The binder covered a patch of helices and loops on a bacterial RiboL-PSP-HEPN domain-containing protein, where segments from both ends of the chain come together. All structures and binding outcomes here were computed, not measured.

Target sequence: MFINLLKFMPSRSVQAFRDNIVDVDRLIVSHAQLRDGSPGKKGLGHITRSGIVMLCAAWELYLELICVEAAKYFCLKCQSPDQLPIRVQKELSKMAKESKHELKPLEFAGNGWKNVFITHVEDLCNTINTPKAGPINELFNRSIGLELISDSWSCGKDQINNFVSIRGDIAHRGRHADYIKISLLQDYRALIYNATIETDNTVSEYLALKTPGKHKPWRVTS

Starting 84-residue minibinder: MDVEEFIDRAFAQSIDEAGEDIASGRLSLDSPDDLRAFRDRQVARVQREAAALFTDPDDVASAEFSIETLRENLIHIIKRVFGR

Predicted structure:
């Protein structure tokens, strides 16, 4: 019974993602119940479009949470900022060098660099508003030094970009984005879930590689 | 024993104990309060066991992080394993 259970303990960010897509699953069930024997009837597109918007919001939140969670793990394992990935060191160094506050470098003293680092990651997360592959790759590189996180996605960058573009089309056209059928929502729910797990696995392996002790902070199975 | 192996064994023990408590009626899957109380007891046990085993600061930090991940996952996994 328990020999494979060790593969079910993913990051806390994945748990948040699972919680956030419960309502997507409820919308899919509600759509089926309201369509009872009458496929293709009008009047249910608001459920389908809402599901896409919720799924995209869950995806965006996961990406932000996992970057912060990874940064917190660096803070737990690293004793000084020179143990951080080189891209992160450059980001923090630039912040200290370009600050208008003369005493900014003193904020790094002792364990102060940890708060500066976490705040930096949170600020980067606040600037992302379109979770396509390009912005996501930039976020992971600048926040935790992980290059090309999109290479972890078996579905490929284009599928993620298409999904996010559909959310954008809903924002521009509202109820007139009527091409969005329930099967499309179901397909993207599965696609985004898989991409989330693949991202989580890649981040765990990266953290083990880049921190002292070489421990994986969590375990994830497909 | 390293931290990763310790956490694996501690989690497996928690699942075994959940199964025993469900079979005996001491733990109900339909009671959020039962599940939270069970989780809190398991976390407390694992924290005590880790404190007895690990003194290296890197191991302590890794264990603390992993125990929190166990805390967030345990109820979900119990429901998955023992639910329908």
């Amino acid at each position: 019974m328990f020999i494979n259970l060790l593969k079910f303990m993913p990051s806390r960010s994945v748990q948040a993602f699972r919680d956030n897509i419960v309502d997507v699953d409820r919308l899919i069930v509600s759509h089926a119940q309201l369509r009872d024997g009458s496929p293709g009837k009008k009047g249910l597109g608001h459920i389908t479009r809402s599901g896409i918007v919720m799924l995209c919001a869950a995806w965006e939140l996961y990406l932000e949470l996992i970057c912060v969670e990874a940064a917190k793990y660096f803070c737990l394992k690293c004793q000084s900022p020179d143990q951080l990935p080189i891209r992160v060191q450059k980001e923090l160094s630039k912040m200290a060098k370009e600050s208008k506050h003369e005493l900014k470098p003193l904020e790094f003293a002792g364990n102060g660099w940890k708060n500066v680092f976490i705040t930096h990651v949170e600020d980067l997360c606040n600037t992302i508003n379109t979770p396509k592959a390009g912005p996501i790759n930039e976020l992971f590189n600048r926040s935790i030094g992980l290059e090309l996180i999109s290479d972890s996605w078996s579905c490929g960058k284009d599928q993620i970009n298409n999904f996010v573009s559909i959310r954008g089309d809903i924002a521009h056209r509202g109820r007139h984005a009527d091409y969005i059928k329930i099967s499309l929502l179901q397909d993207y729910r599965a696609l985004i879930y898989n991409a989330t797990i693949e991202t989580d696995n890649t981040v765990s392996e990266y953290l083990a590689l880049k921190t002292p002790g070489k421990h994986k902070p969590w375990r994830v199975t497909s | 024993m390293d931290v990763e192996e310790f956490i694996d064994r501690a989690f497996a023990q928690s699942i075994d104990e959940a199964g025993e408590d469900i079979a005996s009626g001491r733990l109900s899957l339909d009671s959020p309060d039962d599940l939270r109380a069970f989780r809190d007891r398991q976390v407390a046990r694992v924290q005590r066991e880790a404190a007895a085993l690990f003194t290296d600061p890197d191991d302590v930090a890794s264990a603390e992080f992993s125990i929190e991940t166990l805390r967030e996952n345990l109820i979900h996994i119990i429901k998955r394993v023992f639910g329908r």

Each step edited the parent sequence, meaning the best design so far.

The first edit was E4Q, in binder helix 1. The starting design had no reliable pose, so E4 had no assignable partners. Predicted affinity rose sharply, and the edit was kept. Q4 lay against target K216 and hydrogen-bonded to its backbone, perhaps because an amide can donate a bond that glutamate cannot.

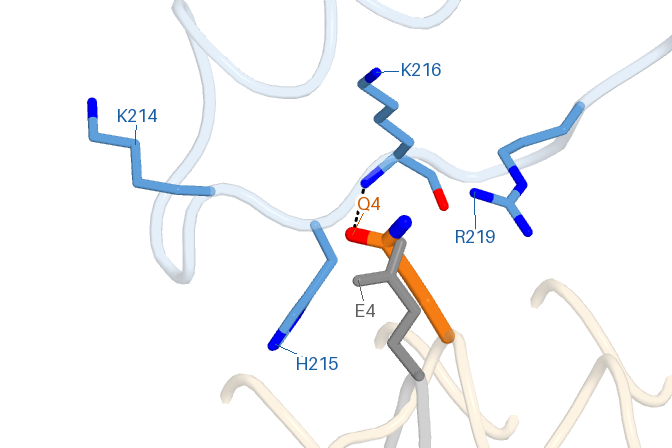
E4Q near target K216 and R219, with the old side chain gray, the new one orange and target residues blue. Only one of the repeated predictions is pictured each time, with dashes for its possible hydrogen bonds; the discussion ignores those that don't recur across predictions.

Next came F65W and H76S, in helix 3. F65 had touched target Y73, L76, P217 and W218, while H76 had touched Q15 and hydrogen-bonded to D19. The prediction classed the pair as affinity-enhancing, and both were carried forward. W65 kept those neighbors, added target R12, E69 and K72, and bonded to R12 through its own backbone. S76 bonded to Q15 and D19. The larger ring may have filled its site better, but neither edit was tested alone.

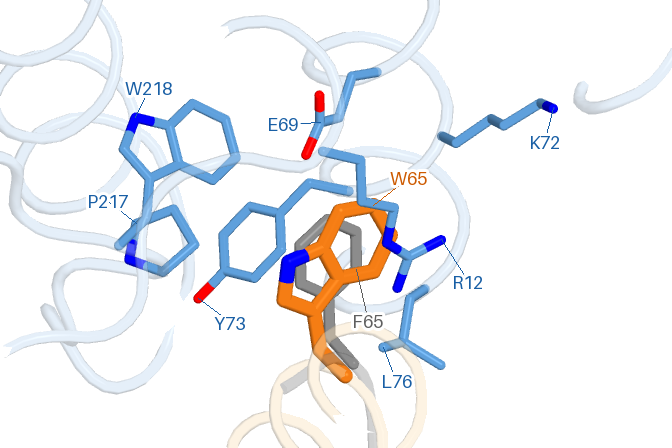
F65W among target R12, Y73, L76 and P217.

T69Q lengthened a helix 3 residue that had touched target M9 and hydrogen-bonded to R12. Following this edit, modelled binding was greatly reduced. Q69 only grazed its surroundings, and binder W65 and E68 lost hold of target R12, suggesting that the longer side chain fitted poorly.

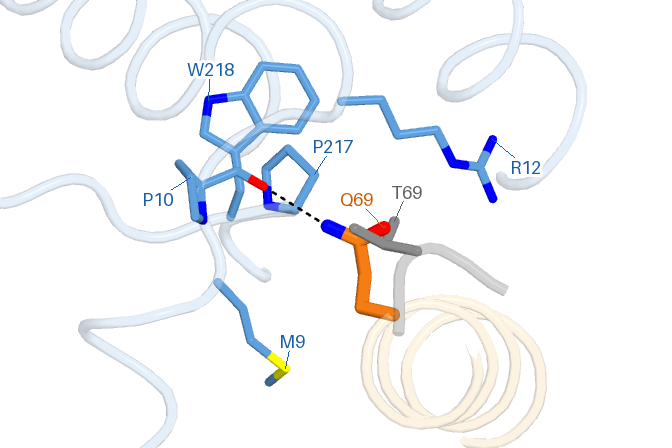
T69Q beside target M9, P10 and R12.

R80Q replaced a helix 3 arginine that had rested against target R18. This binder was predicted to outbind the parent sequence and took its place. Q80 hydrogen-bonded to target Q15, D19 and the R18 backbone, although binder Q4 lost its bond to K216. Removing a positive charge beside another arginine probably helped too.

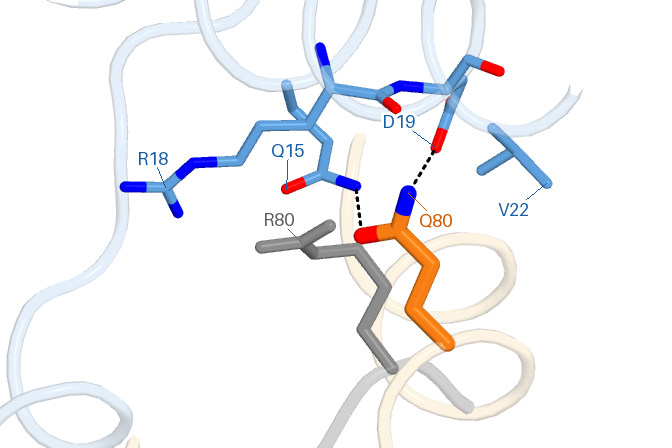
R80Q with target Q15, R18 and D19.

N73Q extended a helix 3 residue that had bonded to the backbone of target P10 and S11 and touched Q15. It was a far weaker predicted hit than the parent sequence. The P10 bond disappeared, as did binder E68's contact with target R12. The extra methylene likely put the amide out of register.

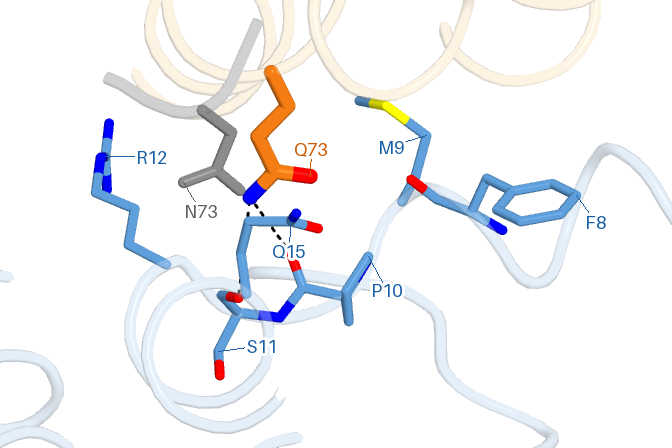
N73Q near target P10, S11 and Q15.

Q4W put a large ring where glutamine had by then been leaning on target R219. With it, expected affinity fell. W4 lay against target H215 instead, apparently a poor exchange.

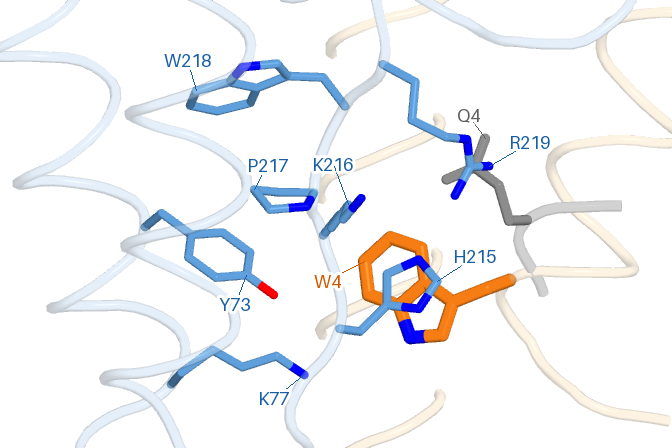
Q4W with target H215, K216 and R219.

D59E and E72N came together in helix 3. D59 had formed a salt bridge with target K214 and a hydrogen bond with H215, and E72 a salt bridge with R12. The pair was computed to be strongly affinity-reducing. Both new residues made only glancing contact, and binder D8 and F11 came off target F8, despite new contacts nearby. Losing the salt bridges was a plausible cause, though the blame could not be divided.

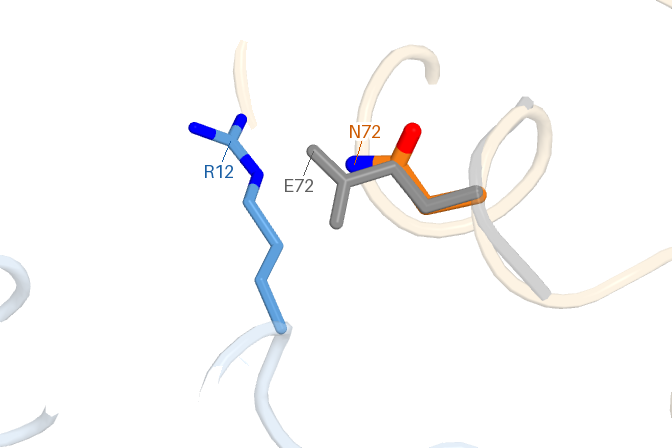
E72N beside target R12, with the old binder overlaid on the new pose.

Q4Y again replaced the glutamine resting on target R219. Predicted binding was reduced afterward. Y4 touched target K216 and hydrogen-bonded to R219, but binder V3 lost contact with target H215. Together with Q4W, this suggested that aromatic bulk was awkward here.

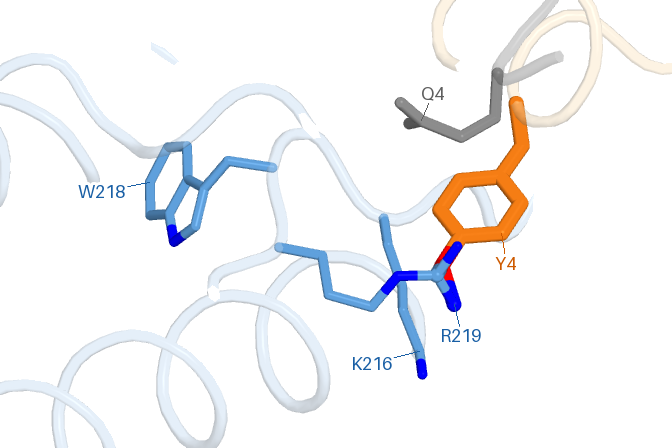
Q4Y near target K216, W218 and R219.

N73A removed the amide from the residue that had bonded to target P10 and S11. The binder underperformed the parent sequence in the prediction. A73 retained only the Q15 contact, consistent with those backbone bonds mattering.

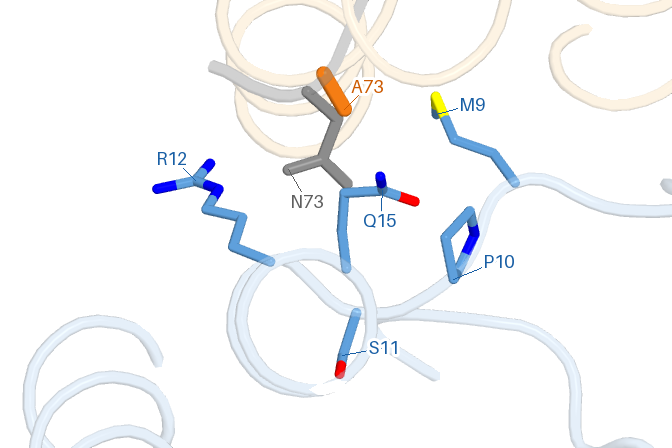
N73A facing target P10, S11 and Q15.

I77H changed a helix 3 residue that had sat against target P10 and Q15. The result was a weaker modelled hit. H77 bonded to Q15 and the L6 backbone, but left P10, and binder N73 lost its bond to target S11. The new polar contacts apparently did not repay those losses.

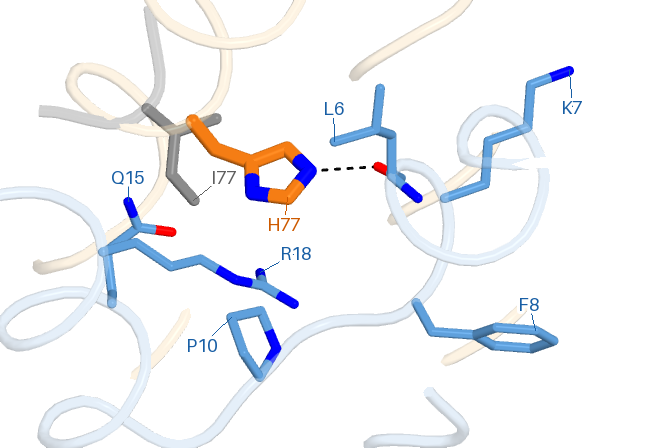
I77H among target L6, P10 and Q15.

L70V shortened a helix 3 side chain lying against target M9. With valine there, predicted affinity fell steeply. V70 still touched M9, but helix 1 lost contacts with target K7, F8 and H215. The local contact did not explain the drop; leucine may have helped position the binder's helices.

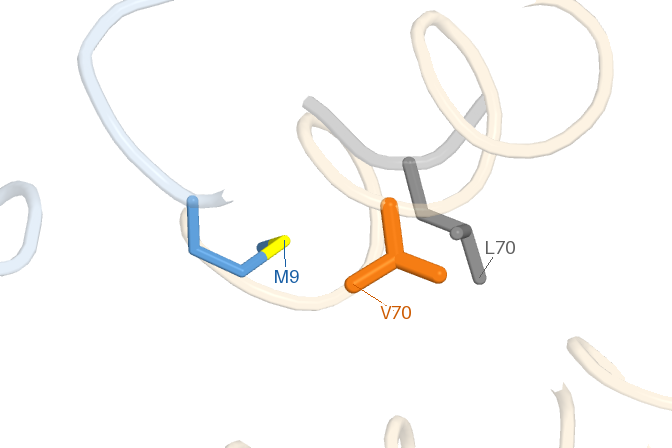
L70V next to target M9.

T69Q was then tried on the parent sequence carrying Q80, where T69 still engaged target M9 and R12. The prediction again classed it as strongly affinity-reducing. Q69 bonded to the target P10 backbone, but the pose shifted and binder F11 left target K7 and F8. Glutamine seemingly could not fit without disturbing other contacts.

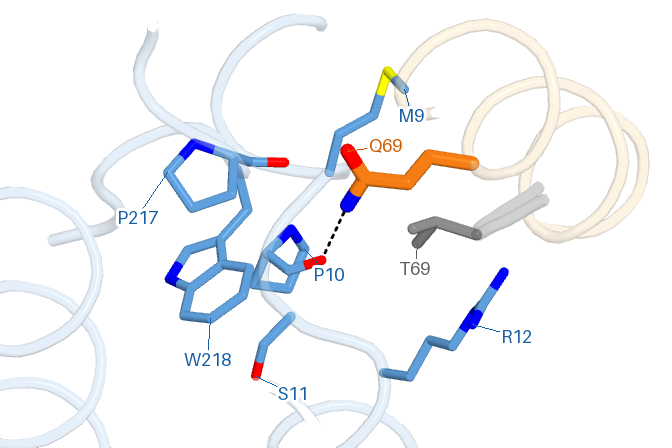
T69Q with target M9, P10, S11 and R12.

Another step combined I7M in helix 1 with D58N in helix 3. I7 had only brushed target M9, whereas D58 had formed a salt bridge with K77 and bonded to H215 and the K214 backbone. Following these edits, computed binding was reduced. M7 remained marginal, while N58 touched target P212 and bonded to K77 through its own backbone. The lost charge was the likelier cause, though it was not isolated.

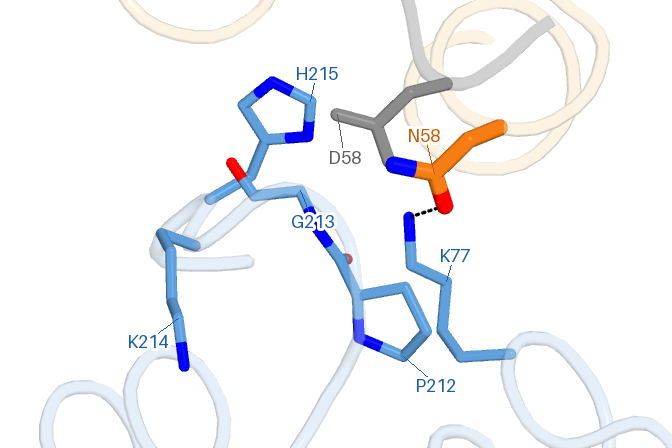
D58N near target K77, P212, K214 and H215.

S66I enlarged a helix 3 residue that had scarcely reached target M9 and P217. This binder was predicted to underperform the parent sequence. I66 settled against M9, but binder W65 lost its bond to target R12, and T69 its packing there. The added bulk may have displaced these neighbors.

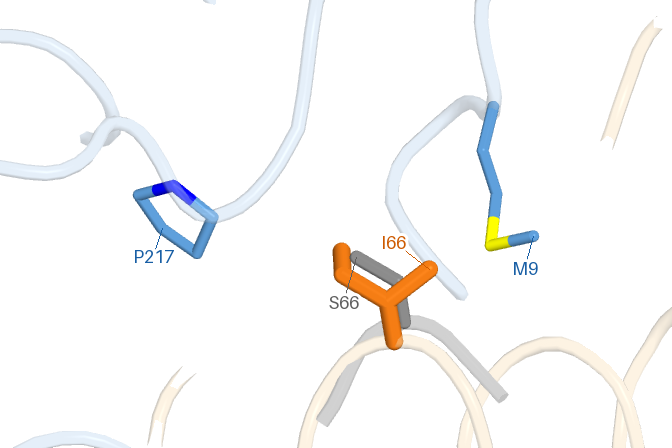
S66I beside target M9 and P217.

T69I and N73V made two helix 3 positions hydrophobic. T69 had hydrogen-bonded to target R12, and N73 to the P10 and S11 backbone. The pair gave a far weaker predicted hit. Both positions kept their packing but lost those bonds, and binder W65 and E68 disengaged from R12. Packing alone seemed insufficient, although neither edit's share was known.

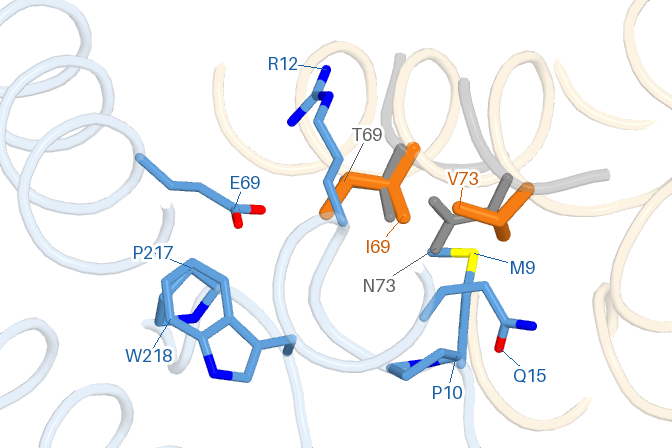
T69I and N73V with target M9, P10, R12 and Q15.

The best design overall carried E4Q, F65W, H76S and R80Q. It had a confidently modelled interface and was predicted to bind far better than the start.

Final sequence: MDVQEFIDRAFAQSIDEAGEDIASGRLSLDSPDDLRAFRDRQVARVQREAAALFTDPDDVASAEWSIETLRENLISIIKQVFGR

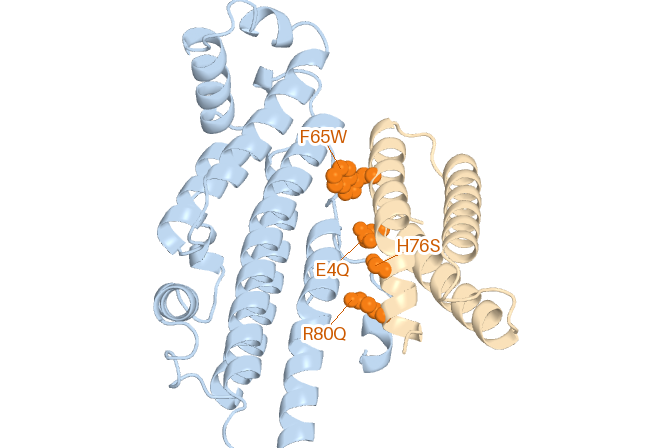
The final complex, with the target pale blue, the binder pale orange and side chains changed from the start as orange spheres.

The predictions favored an interface carried mainly by binder helix 3. That meant a large aromatic at 65 against target Y73, L76 and P217, leucine at 70 against M9, and short hydrogen-bonding residues, threonine at 69 and asparagine at 73, for target R12 and the adjoining loop backbone. Judging from paired edits, they also favored keeping binder D58, D59 and E72 opposite target K77, K214 and R12. Neutral polar S76 and Q80 suited the area around target D19. Helix 1 did best with glutamine at 4, with D8 and F11 against target F8.

The predictions disfavored glutamate or aromatics at 4, longer or nonpolar side chains at 69 and 73, isoleucine at 66, valine at 70, histidine at 77 and arginine at 80. New contacts tended not to help when they came at the cost of the binder's hold on target R12 and the loop before it.